Reading an antibody interface on a sterol carrier protein

Our target is a sterol carrier protein from Actinomycetes: MPFTDTADATHYLASVFQAGFDDPEISPALAKSGLVLRMDVTEPELVMTVDLVNQTIHTGDSDSGAPEANMTLGLTADTANRFWQGKVSVPLAVARGQIKLGGALPKLIALLPSAKPIQQRYVATLAADGRADLIA

Our starting binder is an antibody Fv, numbered sequentially along each chain: VH: EVQLVQSGAEVKKPGASVKVSCKASGYTFTDYAIHWVRQAPGQGLEWIGGIYPAYDFKIYRRKFQGRVTMTADTSTSTVYMELSSLRSEDTAVYYCARSNDNYVDYWGQGTLVTVSS VL: DVQVTQSPSSLSASVGDRVTITCRSSQSIKFGHIKTYLSWYLHKPGKAPQLLIYEESKLASGVPDRFSGSGSGTDFTLTISSLQPEDFATYYCMQYLSGQATFGQGTKVEIK

Modelled complex:
Amino acid sequence: MPFTDTADATHYLASVFQAGFDDPEISPALAKSGLVLRMDVTEPELVMTVDLVNQTIHTGDSDSGAPEANMTLGLTADTANRFWQGKVSVPLAVARGQIKLGGALPKLIALLPSAKPIQQRYVATLAADGRADLIA
Amino acid sequence: EVQLVQSGAEVKKPGASVKVSCKASGYTFTDYAIHWVRQAPGQGLEWIGGIYPAYDFKIYRRKFQGRVTMTADTSTSTVYMELSSLRSEDTAVYYCARSNDNYVDYWGQGTLVTVSS
Amino acid sequence: DVQVTQSPSSLSASVGDRVTITCRSSQSIKFGHIKTYLSWYLHKPGKAPQLLIYEESKLASGVPDRFSGSGSGTDFTLTISSLQPEDFATYYCMQYLSGQATFGQGTKVEIK
């Protein structure tokens, strides 16, 4: 497993969404998406709900403040880590079952241009934190 | 009005290929996917795959992977499905259908493809 | 791999009867809770299929309100409250998951 535990995975995999919310060049497109994403991550297990509209991040299955998701994703933490390094084609990963998707694939694909700038920074973040062990 | 108009019936020999067209009208072609579904004689409906013209993206049912190719021509609002290495069990009525992401709502009239020696 | 099983495979009924058809998904739970979508279709010989119910319970435009859908998770039901002569047809459920659609094997509703 690339991440040591749920806390390790949460730190990095939530931070990419926060980076998008904090970026004025990215944030408006995320809000316009209308999406509330539930992510069921495995190895290690992490449940995360990302409200792109109100720009909040909720972790844990029983977070009482989490809004109802209108899109759900299932993937391993390794797949998520590789995606943020630009190493995963989302359409192919969905077709191959690496990413399980509940919801409309075109809406997920429409978000990918917004992810690109964050992907360009993610490896540098890993390196700055001394996490060469996560670099694919 | 939304319409999907398919090409006419085809008769093919085993080992050949068939290419069925589906011309869409009455809506913005790139806003929707097109799915292909067939029904062989005495059988139920079988999903073959779908194409998302706006993204040049295709998903095929595993059993058709390698034998089916779907393409879209946005200038004519037309989707094509080509099925190669035809067998007698590929004899079916082939439908195209417009997808609103979670279901299909409008269907073409169907194209009978007969594969016989 | 998702499998969708429909029950019964056929039934005989009279005009005015209440008819219930069920659909069960073998949904893989490898990745926890994944939202799926289920729709119902009517199909008569020589005609294209017709959408009846989408997103489990929503009635498609122009479809009479004697049709209703219910269910969640893995078990779904189509109900026809009072069967009409035009309702003798084959009914299919379809599950949409991860960009792929899977049809049930169909339920033929025949006149008694």

The site combines target strands, including Arg38 to Thr42, Met71 to Thr76 and Lys100 to Gly102, with a largely nonpolar helical surface around Pro91, Pro106 and Ile109. Initially, the light chain mostly meets the strands and the heavy chain the helices. Every structure and outcome here is computed, with nothing measured in a lab. Each round mutates the best design so far, called the template, and is compared with it.

What is your verdict on light-chain G32P: a help, a hindrance, or neither? A predicted help. Gly32, in CDR-L1, only grazes target Asp40, and proline makes no lasting contact. However, light-chain His33 gains a hydrogen bond to Asp40, and heavy-chain Phe57 reaches target Ile109. Proline may stiffen the loop in a useful shape, and it joins the template.

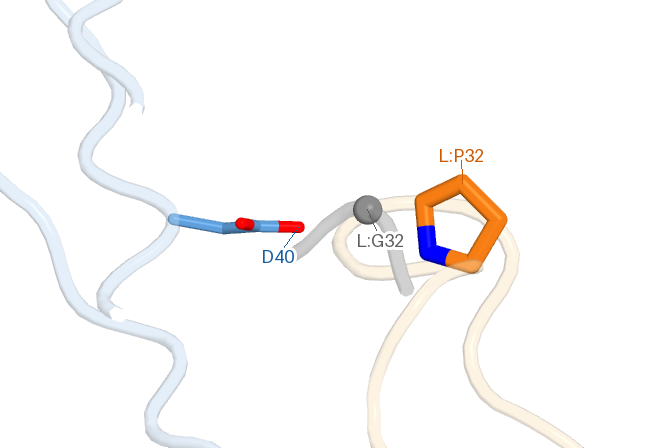
Light-chain G32P is shown near target Asp40, with the old residue gray, the new one orange and the target blue. Each close-up shows one of several predicted models, with close polar atoms joined by dashes; the text follows the consensus of the predictions, so the two can differ.

True or false: light-chain S98R costs predicted binding? True, and the loss is large. Ser98, in CDR-L3, hydrogen-bonds to the backbone of target Leu101 through both its backbone and its hydroxyl. The arginine variant yields no reliable structure, so crowding by the long side chain is only an inference. Serine stays.

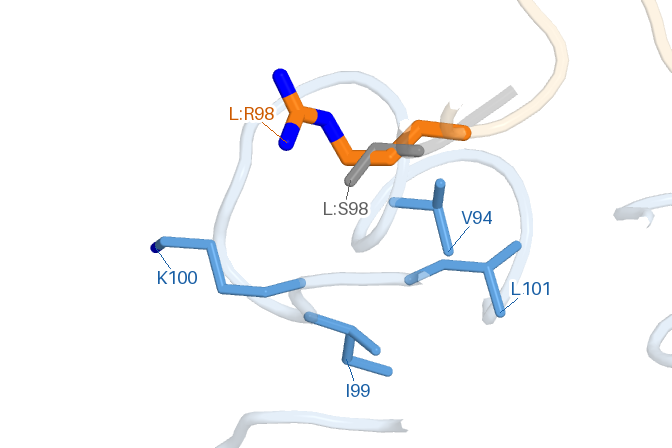
Light-chain S98R is shown with target Val94, Ile99, Lys100 and Leu101.

Is modelled binding preserved, improved, or reduced after light-chain K35I? Improved. Isoleucine keeps this CDR-L1 position's backbone hydrogen bond to target Thr72 and adds packing against target Asn70, Met71, Thr72 and Gly102. A branched, nonpolar side chain seems to lie against these strands better than flexible, charged lysine. This becomes the template.

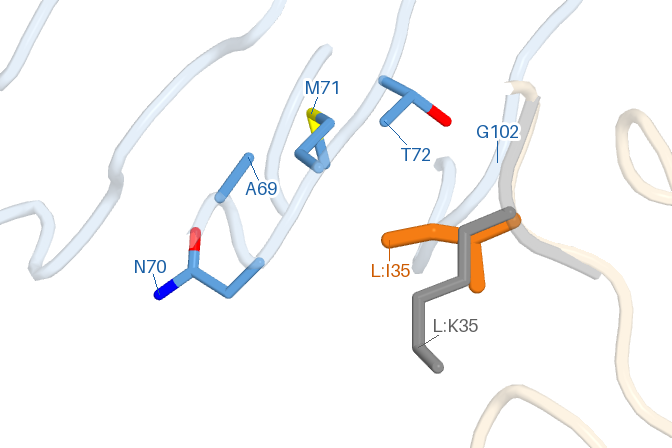
Light-chain K35I is shown with target Ala69 to Thr72 and Gly102.

Is light-chain S98G harmful or helpful to the complex? Harmful, by prediction. Glycine retains the backbone pairing with target Leu101 but has no hydroxyl to offer it. Losing that side-chain hydrogen bond plausibly explains the drop, and the template is unchanged.

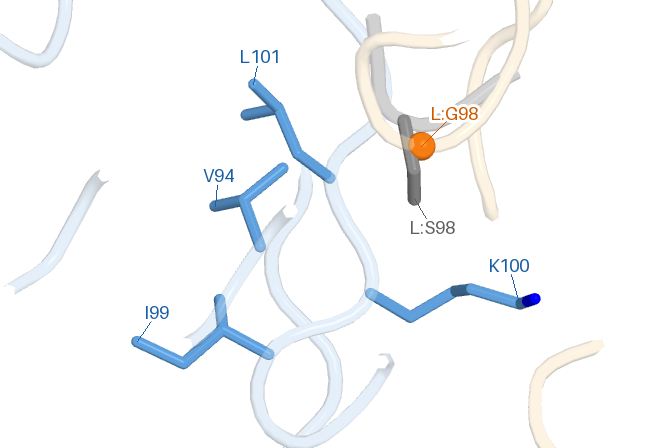
Light-chain S98G is shown with target Val94, Ile99, Lys100 and Leu101.

Would you call light-chain I35V a help, a hindrance, or neither? A computed hindrance. Valine still hydrogen-bonds to and rests against target Thr72, but loses isoleucine's contacts with target Asn70, Met71 and Gly102. It is one carbon smaller, suggesting that reach matters alongside nonpolar character. We keep isoleucine.

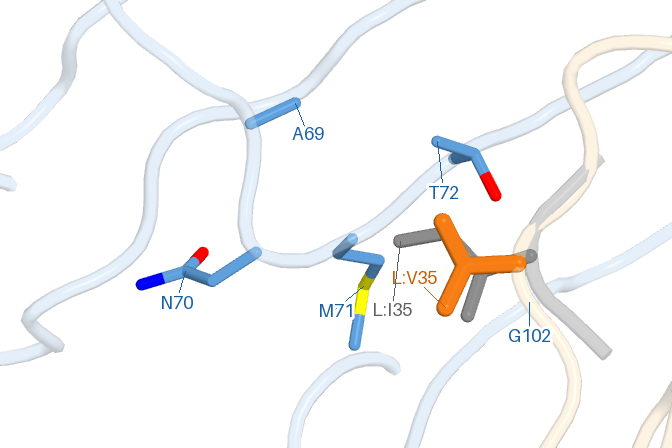
Light-chain I35V is shown with target Ala69 to Thr72 and Gly102.

True or false: light-chain K30N sacrifices some expected binding? True. Lys30, in CDR-L1, lies against target Thr42, whereas the shorter asparagine finds no stable partner. Light-chain His33 also loses a hydrogen bond to target Arg38, so lysine may help seat the loop. The template stands.

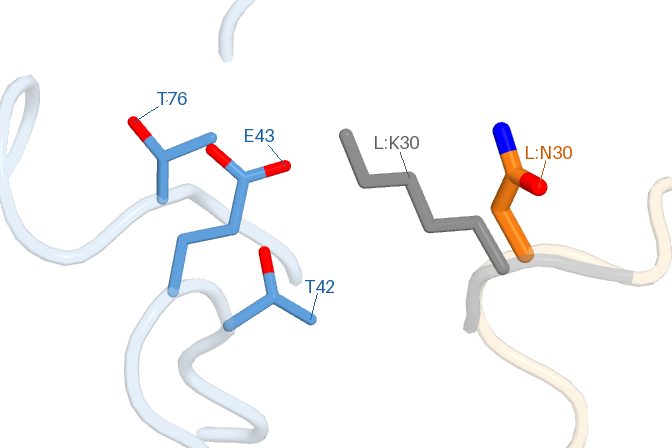
Light-chain K30N is shown with target Thr42, Glu43 and Thr76.

Does light-chain K30Y preserve, improve, or reduce predicted binding? It reduces it. Tyrosine also lets go of target Thr42, while light-chain Ile34 shifts from target Thr72 and Leu73 to Leu101. Since neither a shorter nor a bulkier neutral residue serves, lysine's flexibility and positive charge near target Glu43 may be what suits this spot. Lysine remains.

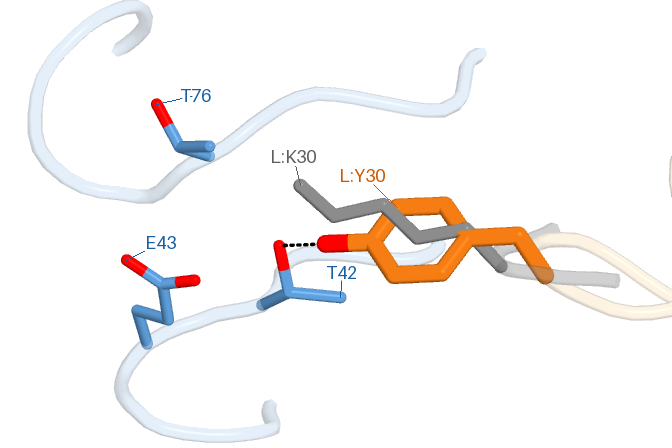
Light-chain K30Y is shown with target Thr42, Glu43 and Thr76.

Is light-chain Q100L/A101L harmful or helpful? Neither; the prediction is roughly neutral. In CDR-L3, Leu100 settles against target Ala95, which glutamine only brushed, while light-chain position 101 has no consistent contact either way. Heavy-chain Tyr52, Tyr55 and Phe57 pick up target Ile109, Ala110 and Val90, respectively. The contacts do not explain why this extra packing brings no benefit, and the pair is set aside.

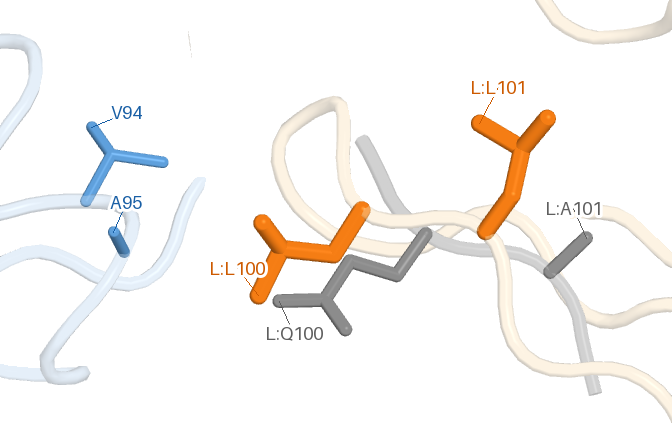
Light-chain Q100L/A101L is shown with target Val94 and Ala95.

How do you judge light-chain F31T: a help, a hindrance, or neither? A predicted hindrance. The Phe31 ring in CDR-L1 spans target Asp40, Thr42, Gly74, Leu75 and Lys100, and threonine holds none of them. Light-chain His33 loses its bond to target Arg38, and light-chain Ile34 trades target Thr72 and Leu73 for Leu101. A new backbone bond between light-chain Ile35 and target Gly103 apparently cannot replace a broad ring lying across the strands. We keep phenylalanine.

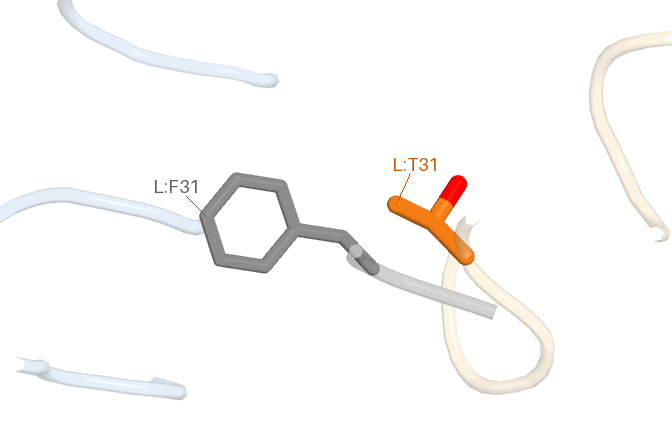
Light-chain F31T is shown with the old binder laid onto the new pose and no target residue drawn.

True or false: light-chain L97S/Q100L costs modelled binding? False; the model shows a gain. In CDR-L3, Ser97 hydrogen-bonds to the backbone of target Leu101, which leucine scarcely met, and position 100 goes from skimming target Ala95 to packing against Val94. Heavy-chain Tyr52, Tyr55 and Ile59 gain target Ile109, Ala110 and Pro91, while heavy-chain Phe57 and Asp101 release target Leu105 and Ala104. The new hydrogen bond is an attractive explanation, but neither mutation is tested alone. Both enter the template.

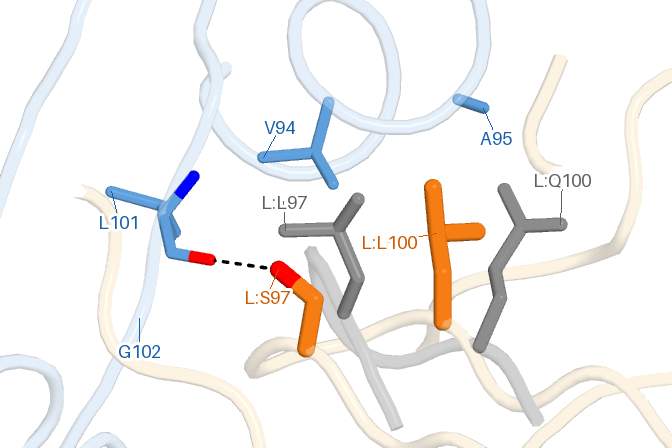
Light-chain L97S/Q100L is shown with target Val94, Ala95, Leu101 and Gly102.

Is expected binding preserved, improved, or reduced by heavy-chain I59F with light-chain K30L? Reduced. In CDR-H2, Phe59 keeps target Val94 but exchanges Pro91 for Ala95 and Leu105, while light-chain Leu30 hardly reaches target Thr42. Some packing returns elsewhere, but heavy-chain Tyr52 loses target Leu105 and Ile109, and heavy-chain Tyr55 loses target Ala110. The larger ring, the missing lysine or both could be responsible. Neither mutation is kept.

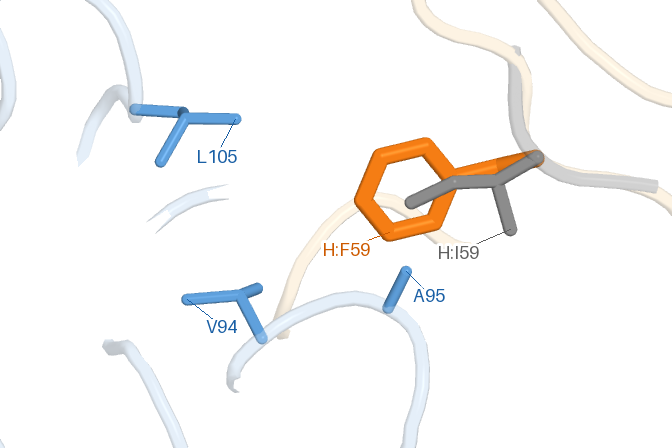
Heavy-chain I59F is shown with target Val94, Ala95 and Leu105, the old binder laid onto the new pose.

Does light-chain I34S/I35H harm or help the complex? It is predicted to harm it greatly. In the template, Ile34 covers target Thr72, Leu73 and Lys100, and Ile35 covers target Asn70, Thr72, Gly102 and Gly103. The variant cannot be placed with confidence. More polar side chains may undo this packing, though we cannot divide the blame. Both isoleucines stay.

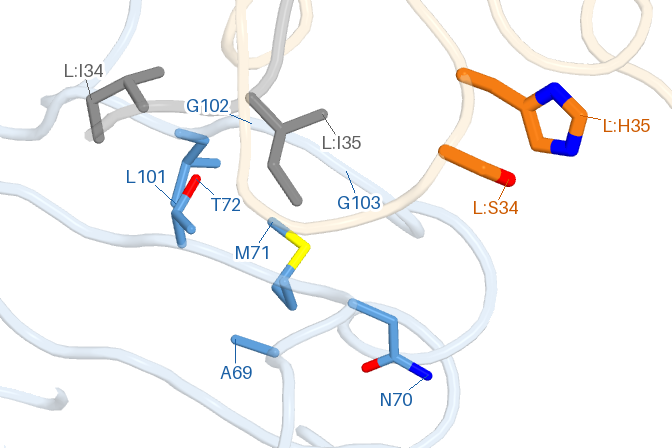
Light-chain I34S/I35H is laid onto the template's pose beside target Ala69 to Thr72 and Leu101 to Gly103.

What about light-chain H33N/S98G: a help, a hindrance, or neither? A predicted help, and both are carried forward. Asn33 stays against target Arg38 without histidine's hydrogen bond, and Gly98 keeps the backbone pairing with target Leu101 without serine's packing. These contacts do not explain the gain. S98G alone hurt an earlier template, but light-chain Ser97 now supplies a hydrogen bond to target Leu101, perhaps making the neighbouring hydroxyl dispensable. Because the background differs, we cannot credit H33N alone.

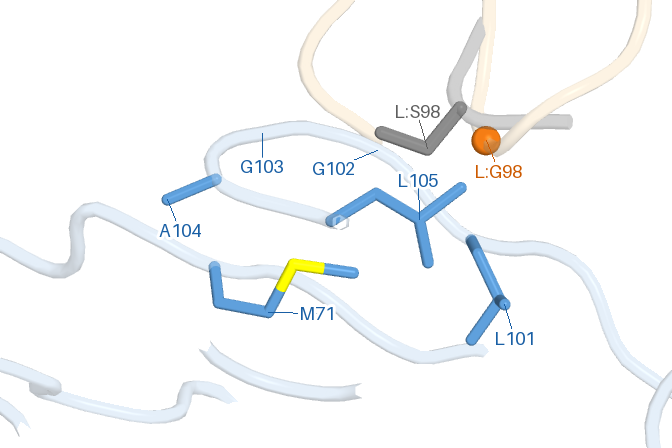
Light-chain S98G is shown with target Met71 and Leu101 to Leu105.

True or false: heavy-chain D101F/N102F gives up computed binding? True, by a wide margin. In CDR-H3, Asp101 rests on target Pro106 and Asn102 just brushes target Gly103. The variant has no dependable pose. The rings may crowd this turn of the target or distort the antibody loop, and the template holds.

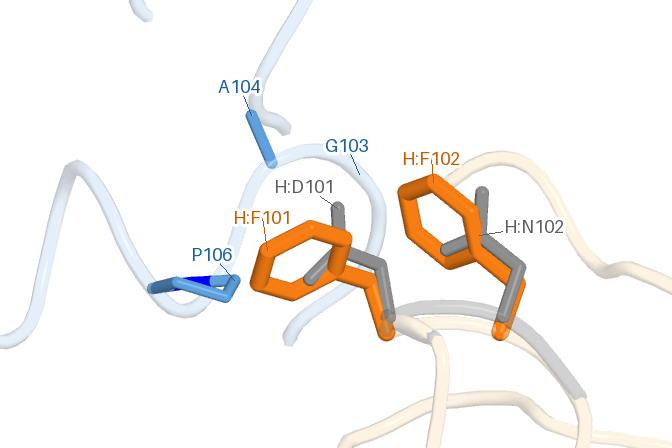
Heavy-chain D101F/N102F is laid onto the template's pose beside target Gly103, Ala104 and Pro106.

The best design in the series carries light-chain G32P/H33N/K35I/L97S/S98G/Q100L. It has a confidently modelled interface and ranks far above the start in predicted binding.

Its sequence is: VH: EVQLVQSGAEVKKPGASVKVSCKASGYTFTDYAIHWVRQAPGQGLEWIGGIYPAYDFKIYRRKFQGRVTMTADTSTSTVYMELSSLRSEDTAVYYCARSNDNYVDYWGQGTLVTVSS VL: DVQVTQSPSSLSASVGDRVTITCRSSQSIKFPNIITYLSWYLHKPGKAPQLLIYEESKLASGVPDRFSGSGSGTDFTLTISSLQPEDFATYYCMQYSGGLATFGQGTKVEIK

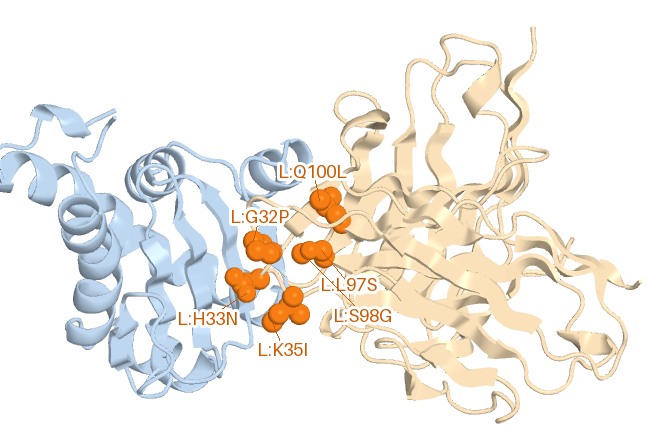
The whole final complex is shown with the target pale blue, the binder pale orange and side chains that differ from the start as orange spheres.

So what does this target want? Along its strands, the predictions favor a light chain with aromatic Phe31, proline at 32 and nonpolar packing from Ile34 and Ile35. They also favor light-chain Lys30, which forms a salt bridge with target Glu43 in the final model. Beside target Leu101, they prefer small light-chain residues that bond to its backbone: Ser97 and Gly98, the latter favored only in a design that also has Ser97 and Asn33. The helical surface takes aromatic and aliphatic side chains, namely heavy-chain Tyr52, Tyr55, Phe57 and Ile59, and light-chain Leu100.

In the light chain, the predictions discourage replacing Lys30, shrinking Phe31 or Ile35, making 34 and 35 polar together, and placing arginine at 98. In the heavy chain, they discourage paired bulky rings at 101 and 102.